The binder covers a broad surface of an archaeal nucleotidyltransferase domain-containing protein: its N-terminal helix, an exposed strand edge and a neighbouring hydrophobic patch. The design is a 92-residue minibinder. All structures and outcomes here are computed predictions, and real binding may differ.

Target sequence: MLKKYLKGRVKALRERPKLIKSILDSIVDTFGDHVTVIVFGGRGCAEKLYSSEPRDLDLLVITDLDEHSLTEKIIKIKPRTLPLDLIVVNVKSFNRRDPLTEKMLSKSIVVYDGLKIFGGS

Starting binder: NEYKEELRRKGRIIYRDRGGPGRIPPNASRDYFSELITEFIDFLRDTRDYDLLRRAEELQRKFLNGEEPLEELIEELNELMDEKAYQMYLAQ

Folding the sequences together gives this model.
């Protein structure tokens, strides 16, 4: 019983960088100009974006599509073994001026800016 | 996370999957938990990991004494097993 749990966790740590790259690439390839993809939280800097730790991926997807529909589509393409905290927000509802949003963005990486919300870089 | 908490408070959609390989199910039975933590303690003793051993024994004591709800004990055990797995990962 125990060996299975420990081996599974070690395997997850080993695979996590490539699984994160896979889901981000899949979202960008599938939805393109309809999304802006942001990683925030513990992975919100270059050194941590593709690291084995932290365990969770905190993902914000800003979209011009329906929030419920896009959420379900992303869940279907998520690797089954990748822990994920996903927020999908319609661009009409996204307020960059909100203090909590500004704080979150200060520790984040814009992976792809298909909606052109953030400009260059 | 304050941002996620605020969005949840406003009724915004947050999808959360905390599962993954090797996670203890949050609805595991008391008997399942008891067997697993006993095996973990034996493993930690056999590998002479005395820091994690002391912490796992304290968790087992809380379980036996009913000091916390089972779902909280399960999450604490997941955390100790995460620490052990990370040690094992780095040793490779």
């Amino acid at each position: 019983m125990l060996k299975k749990y420990l081996k599974g966790r070690v395997k997850a740590l080993r695979e996590r960088p490539k699984l994160i790259k896979s889901i981000l690439d899949s979202i960008v390839d599938t939805f393109g100009d309809h999304v802006t993809v942001i990683v925030f939280g513990g992975r919100g800097c270059a050194e941590k974006l593709y690291s084995s730790e932290p365990r969770d991926l905190d993902l914000l997807v800003i979209t011009d599509l329906d929030e419920h529909s896009l959420t379900e589509k992303i869940i279907k393409i998520k690797p089954r073994t990748l822990p994920l905290d996903l927020i999908v927000v319609n661009v009409k509802s996204f307020n960059r001026r909100d203090p909590l949003t500004e704080k979150m963005l200060s520790k984040s990486i814009v992976v792809y800016d298909g909606l052109k919300i953030f400009g260059g870089s | 996370n304050e941002y996620k908490e605020e969005l949840r408070r406003k009724g915004r959609i947050i999808y959360r999957d905390r599962g993954g390989p090797g996670r203890i199910p949050p609805n595991a039975s008391r008997d399942y938990f008891s067997e697993l933590i006993t095996e973990f303690i034996d493993f930690l003793r056999d590998t002479r990991d005395y820091d994690l051993l002391r912490r796992a024994e304290e968790l087992q004591r809380k379980f036996l004494n009913g000091e916390e709800p089972l779902e909280e004990l399960i999450e604490e055990l997941n955390e100790l097993m995460d620490e052990k797995a990370y040690q094992m990962y780095l040793a490779q």

Each trial is compared with the parent sequence, the best design so far. Target residues are labelled as such, and all others belong to the binder.

Trial 1 is Arg12Ala + Tyr89Trp. Arg12, in a loop, forms a salt bridge with target Glu67. Tyr89, in helix 4, lies against target Leu13, Arg14 and Ser52, hydrogen bonding to the serine. Predicted binding is essentially unchanged, and the parent stays. Ala12 touches target Val89, while Trp89 covers target Val10, Leu13 and Ser52. New nonpolar contact may offset the lost polar bonds.

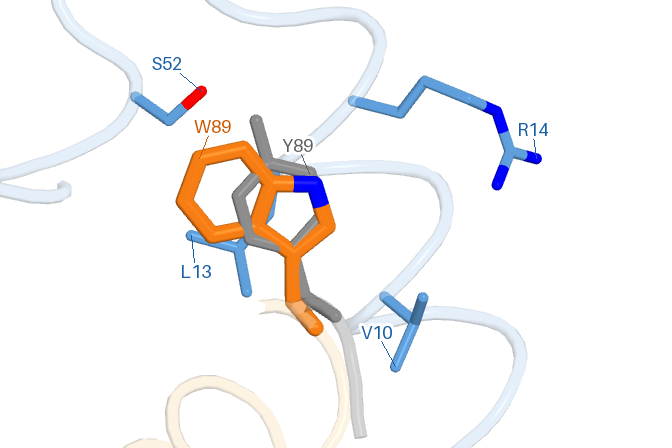
Tyr89Trp beside target Val10, Leu13, Arg14 and Ser52, with the old side chain gray, the new one orange and target residues blue. The close-ups each come from a single predicted structure, whose polar contacts are dashed; the text goes by what most predictions agree on, which may be fewer bonds.

Trial 2 combines Glu35Lys + Tyr86Asp. Glu35, in helix 2, touches target Met1, and Tyr86, in helix 4, rests on target Leu13 and Glu53. The modelled interaction gets weaker. Lys35 keeps its contact, but Asp86 trades the ring's packing for a salt bridge with target Arg55, possibly a poor exchange.

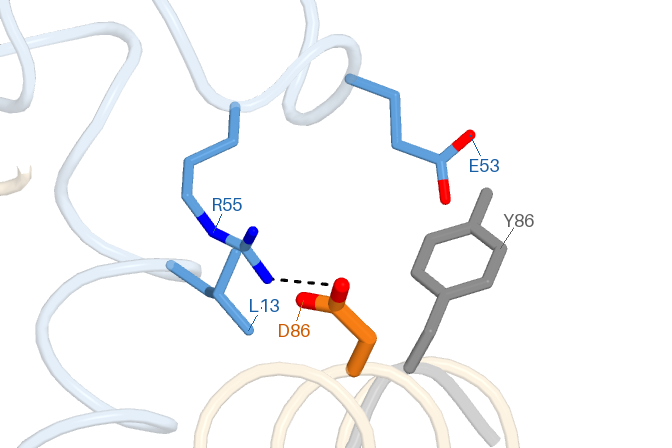
Tyr86Asp with target Leu13, Glu53 and Arg55.

Trial 3 makes Ile13Ser + Gly19Ser + Pro21Leu. Ile13, in the binder's strand, touches target His68. In the following loop, Gly19 grazes target Arg55 and Pro83, and Pro21 sits on target Gly8, Ala12 and Thr81. The swaps are predicted to boost binding, and this becomes the parent sequence. Ser13 has no steady partner, and Ser19 only brushes the target's Arg80 to Pro83 loop. Leu21 reaches target Lys11 in place of Ala12, and Pro25 now meets target Tyr5. The loop may sit better, though no single swap can be credited.

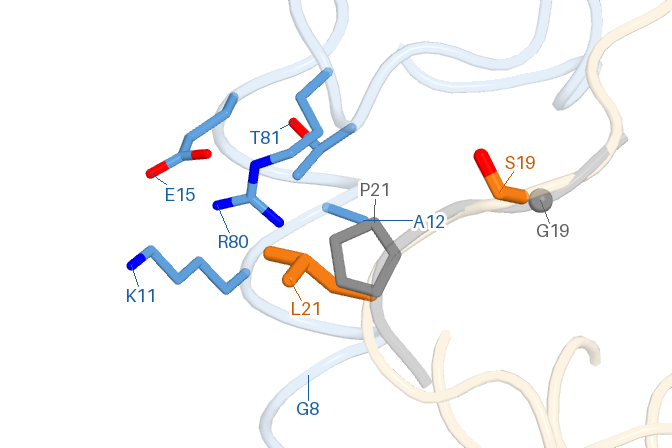
Pro21Leu and Gly19Ser near target Gly8, Lys11, Ala12, Arg80 and Thr81.

Trial 4 tests Leu21Val + Glu39Pro. Leu21 contacts target Gly8, Lys11 and Thr81, while Glu39, in helix 2, lies against target Leu2. The modelled interface deteriorates. Val21 falls short of target Lys11, and Pro39 hardly reaches target Leu2. Proline lacks a backbone hydrogen bond donor and may also distort the helix.

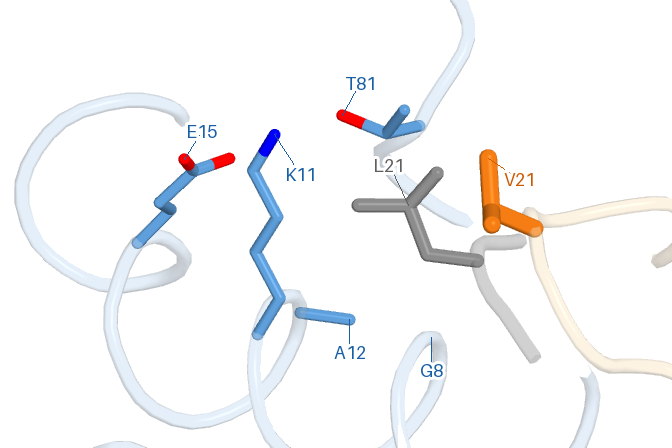
Leu21Val with target Gly8, Lys11, Ala12 and Thr81.

Trial 5 brings Arg18His + Ile24Leu to the long loop. Arg18 pairs with target Asp56, close to the like charge of target Arg55, and Ile24 rests on target Tyr5. Predicted binding diminishes. His18 hydrogen bonds to target Asp56 and Asp85, but the salt bridge is gone, and both Leu24 and Pro25 lose their packing on target Tyr5. Either loss could be responsible.

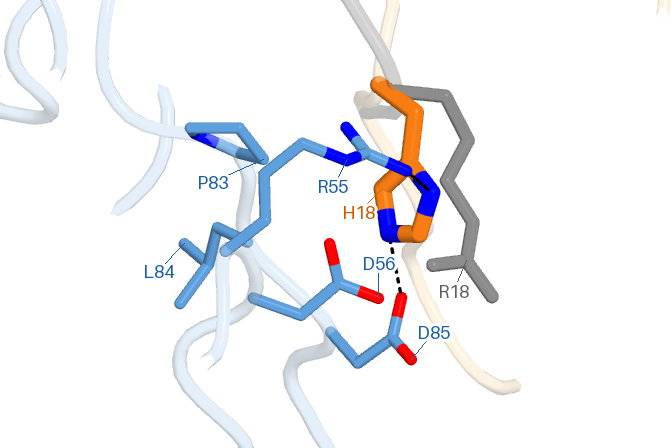
Arg18His among target Arg55, Asp56 and Asp85.

Trial 6 pairs Arg12His + Asn78Gln. Arg12 bridges to target Glu67, and Asn78, in helix 4, holds target Arg9 through both side-chain and backbone hydrogen bonds. The result is a weaker modelled interaction. His12 hydrogen bonds to target Glu67 and touches target Val89. Gln78, one carbon longer than asparagine, lets go of target Arg9, as does the Gly22 backbone, which is the likelier cost.

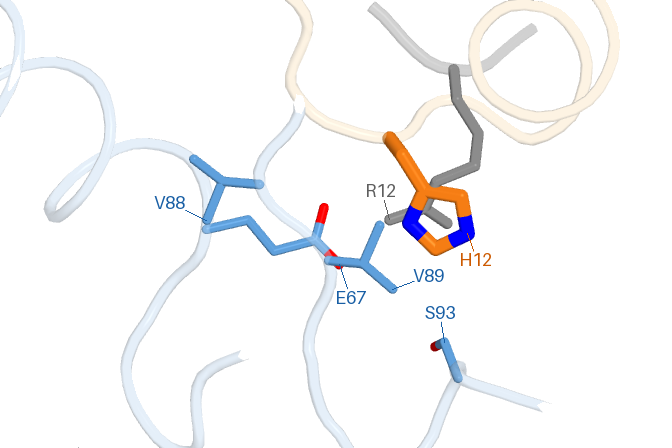
Arg12His beside target Glu67 and Val89.

Trial 7 is Leu36Gln + Asn78Lys + Ala85Trp. Leu36, in helix 2, nestles against target Met1, Leu2 and Tyr5, while Asn78 and Ala85 both meet target Arg9. Predicted binding diminishes sharply, and the binder can no longer be placed reliably. Plausible causes include a polar group in a greasy site, a positive charge beside arginine and a large ring where a methyl fitted.

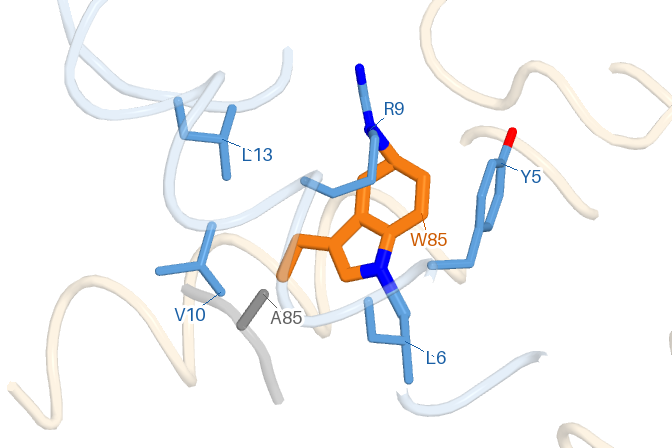
Ala85Trp near target Tyr5, Leu6, Arg9, Val10 and Leu13.

Trial 8 tries Arg12His + Ile14Thr. Arg12 still pairs with target Glu67, and Ile14, in the strand, touches target Ile87. The modelled interface improves, and both swaps are carried forward. His12 hydrogen bonds to target Glu67 and lies against it and target Val89. Thr14 keeps the isoleucine's contact and its strand-friendly branching, while Tyr3 gains target Leu60 and Leu100. The fit may be closer overall. His12 also appeared in trial 6, so its company evidently matters.

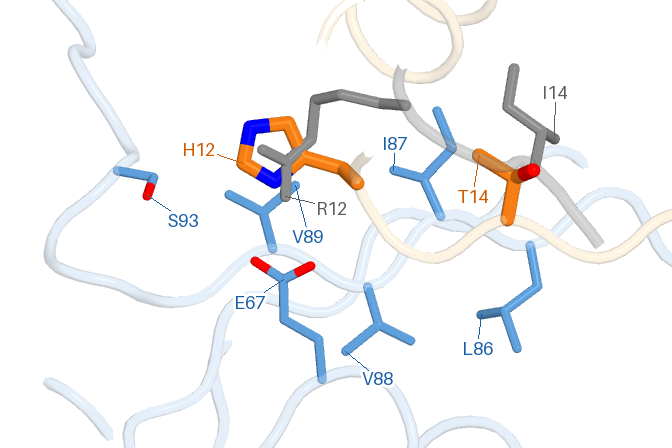
Arg12His and Ile14Thr with target Glu67, Ile87 and Val89.

Trial 9 introduces Tyr32His + Met81Ile. Tyr32, in helix 2, touches target Met1 and hydrogen bonds to target Tyr5. Met81, in helix 4, spans target Tyr5, Leu6 and Arg9. This pair is predicted to diminish binding. His32 preserves the tyrosine's contacts, whereas Ile81 retains only target Arg9. A short, branched chain probably cannot follow this surface as flexible methionine does.

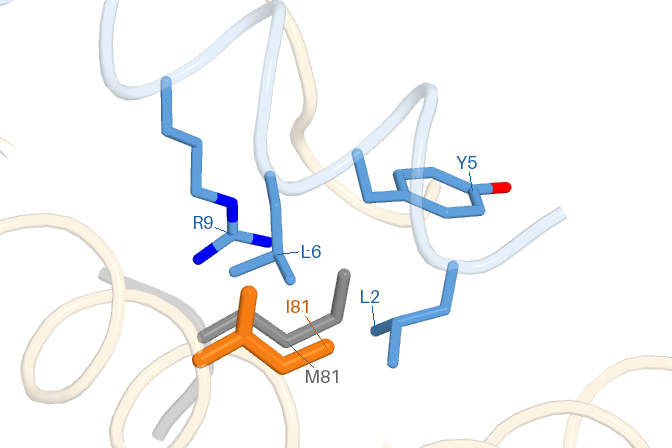
Met81Ile facing target Leu2, Tyr5, Leu6 and Arg9.

Trial 10 makes Asn1Ser + Gln87Glu + Tyr89Leu. Asn1 skims target Phe40, Gln87 has no steady partner, and Tyr89 meets target Leu13, Arg14 and Ser52. The modelled interaction gets much weaker. Ser1 and Glu87 add no contacts, while Leu89 touches target Val10, Leu13 and Arg14 but leaves target Ser52. Trp89 also lacked the hydrogen bond to that serine without an overall penalty, so the missing ring may matter more.

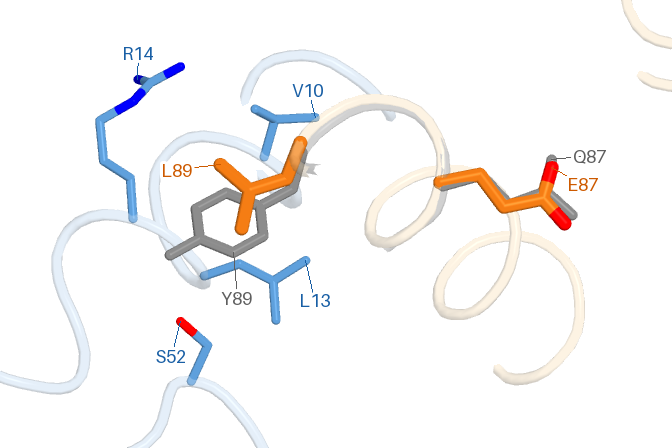
Tyr89Leu and Gln87Glu near target Val10, Leu13, Arg14 and Ser52.

Trial 11 tests Arg23Lys + Met88Asn. Arg23, in the loop, lies against target Arg55 and near target Arg9 despite their shared charge. Met88, in helix 4, covers target Leu6 and Val10. The modelled interface deteriorates badly. Both replacements make only glancing contact. Short, polar asparagine likely leaves the hydrophobic pair uncovered, and lysine lacks the flat guanidinium that lets arginines stack.

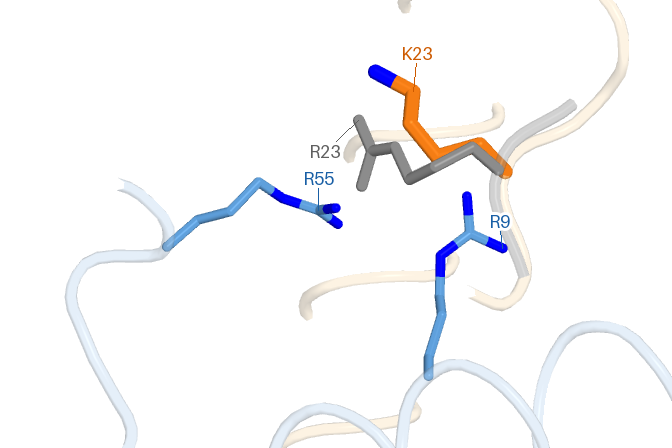
Arg23Lys with target Arg9 and Arg55.

Trial 12 puts Leu36Arg + Phe40Tyr into helix 2. Leu36 contacts target Met1, Leu2 and Tyr5, and the binder's Phe40 also rests on target Leu2. Predicted binding falls steeply, with no dependable placement of the binder. A charge and a hydroxyl are probably hard to bury here, which echoes Leu36Gln in trial 7, although neither Leu36 swap comes alone.

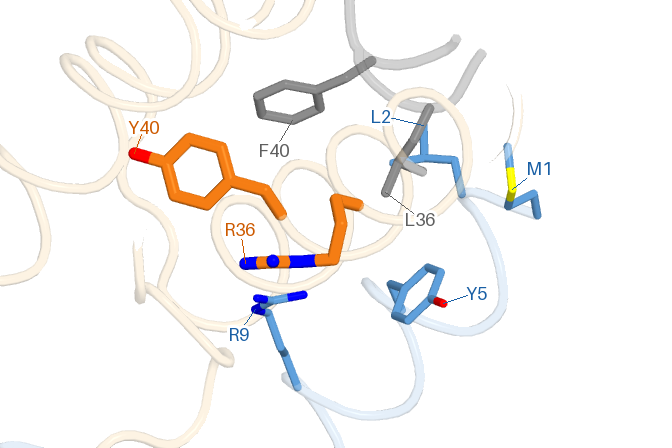
Leu36Arg and Phe40Tyr, laid onto the parent's pose, near target Met1, Leu2, Tyr5 and Arg9.

Trial 13 combines Leu21Pro + Leu73Phe. Leu21 now touches target Gly8, Lys11, Ala12 and Thr81, while Leu73, in helix 4, has no steady target contact. The modelled interaction gets stronger, making this the parent sequence. The restored Pro21 gives up target Lys11, Arg23 settles against target Arg9, and Phe73 stays off the interface. These contacts do not clearly explain the gain, which might come from a stiffer loop or better internal packing.

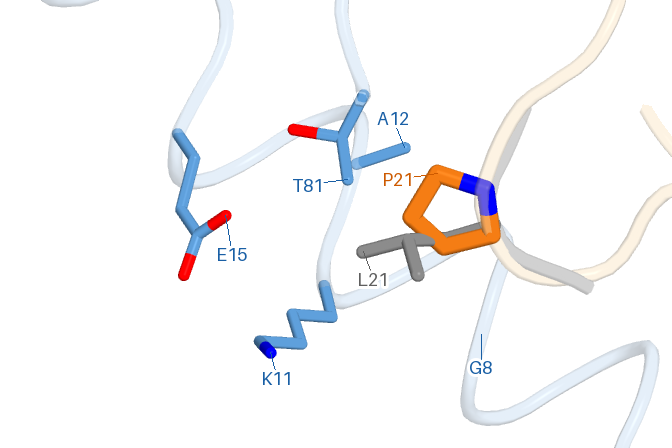
Leu21Pro beside target Gly8, Lys11, Ala12 and Thr81.

Trial 14 is Tyr3Trp + Arg23Leu + Asn78Ser. Tyr3, in helix 1, sits among target Phe40, Leu60, Leu100, Thr101 and Met104. Arg23 lies against target Arg9 and Arg55, and Asn78 hydrogen bonds to target Arg9. Together the swaps are predicted to diminish binding greatly. Trp3 adds target Ile87 and a hydrogen bond to target Thr101, but Leu23 leaves both arginines for target Tyr5, and Ser78 keeps only a side-chain bond to target Arg9. Glu2 and Arg16 also lose salt bridges. The losses seem to outweigh anything the larger ring offers.

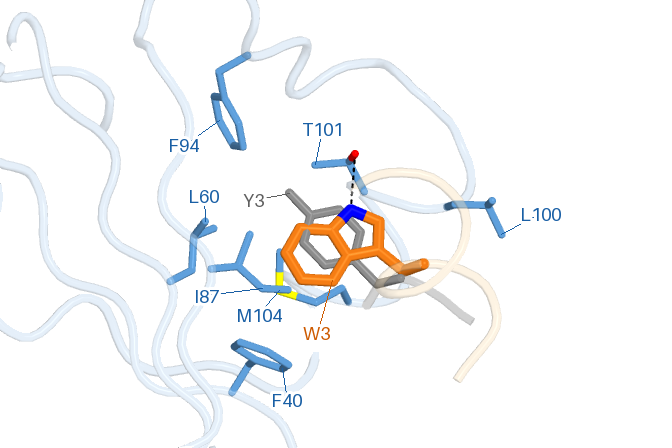
Tyr3Trp among target Phe40, Leu60, Ile87, Leu100, Thr101 and Met104.

Trial 15 pairs Tyr3Gln + Phe40Trp. Tyr3 occupies that same hydrophobic patch, and the binder's Phe40 touches target Leu2. A far weaker modelled interaction results. Trp40 extends to target Leu6, but Gln3 retains only target Met104, and Glu2 loses target Leu100 and Lys103. Vacating the patch probably loosens helix 1.

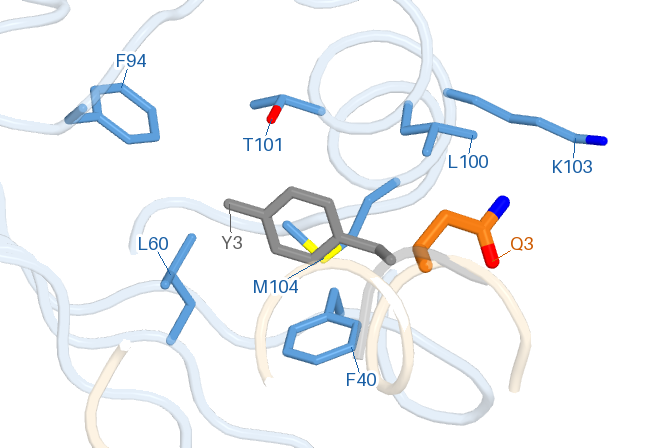
Tyr3Gln with target Phe40, Leu60, Leu100, Thr101 and Met104.

Trial 16 makes His12Arg + Pro21Gly + Tyr89Leu. His12 meets target Glu67 and Val89, Pro21 rests on target Gly8, Ala12 and Thr81, and Tyr89 covers target Leu13, Arg14 and Ser52. The modelled interface deteriorates severely. Arg12 regains its salt bridge and hydrogen bonds to target Ser93, yet neighbouring Ser13 and Thr14 lose contacts. Gly21 scarcely touches the target, and Leu89 again leaves target Ser52. A floppier loop and the missing ring may both contribute.

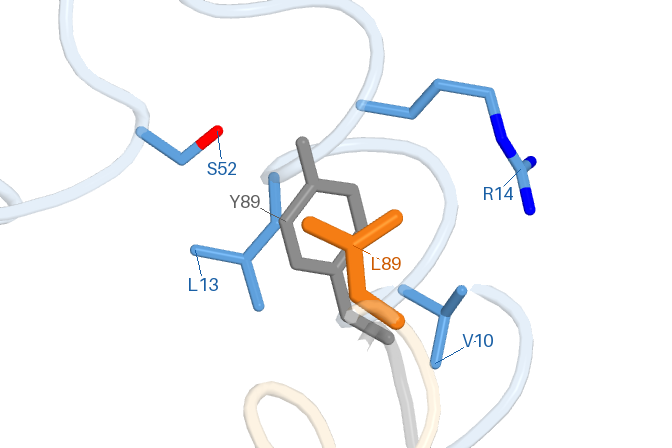
Tyr89Leu beside target Val10, Leu13, Arg14 and Ser52.

The best design comes from trial 13 and carries Arg12His + Ile13Ser + Ile14Thr + Gly19Ser + Leu73Phe relative to the start. Its interface is confidently modelled, and its predicted binding is far stronger than the starting binder's.

Final binder: NEYKEELRRKGHSTYRDRSGPGRIPPNASRDYFSELITEFIDFLRDTRDYDLLRRAEELQRKFLNGEEPLEEFIEELNELMDEKAYQMYLAQ

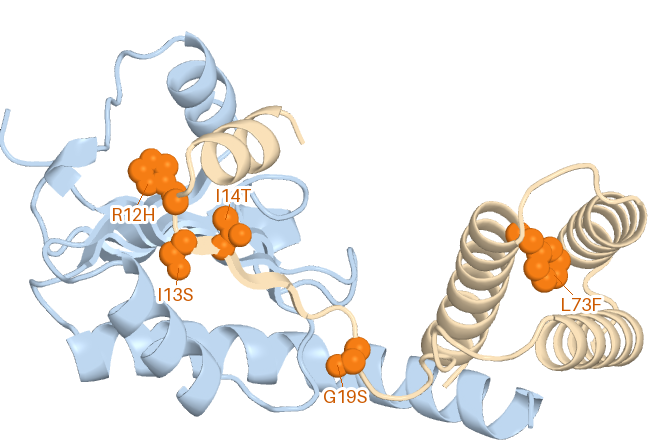
The final complex, with the target pale blue, the binder pale orange and side chains that differ from the start as orange spheres.

Most swaps come in groups, so preferences at single positions remain inferences. Against the target's N-terminal helix, the predictions favor a hydrophobic cradle: Leu36, Phe40 and Phe43 around target Leu2, long flexible Met81 and Met88 over target Leu6, and aromatic rings at 86 and 89 on target Leu13. They favor holding target Arg9 with Asn78, Asp82 and a small Ala85, helped by Arg23 in a loop where Pro21 sits against the target. The patch around target Leu60 and Met104 suits an aromatic Tyr3, with nearby Lys4 pairing with target Asp58 and Asp85.

Along the target's strand edge, the favored design keeps backbone hydrogen bonds from Ser13, Tyr15 and Asp17. Compact polar residues fit at 12 to 14, where Ser13 ends up hydrogen bonding to target His68 and Thr71. The predictions argue against polar or charged replacements at 3, 36 and 88, removing the rings at 86 and 89, changing Asn78 or Arg23, and putting proline within helix 2.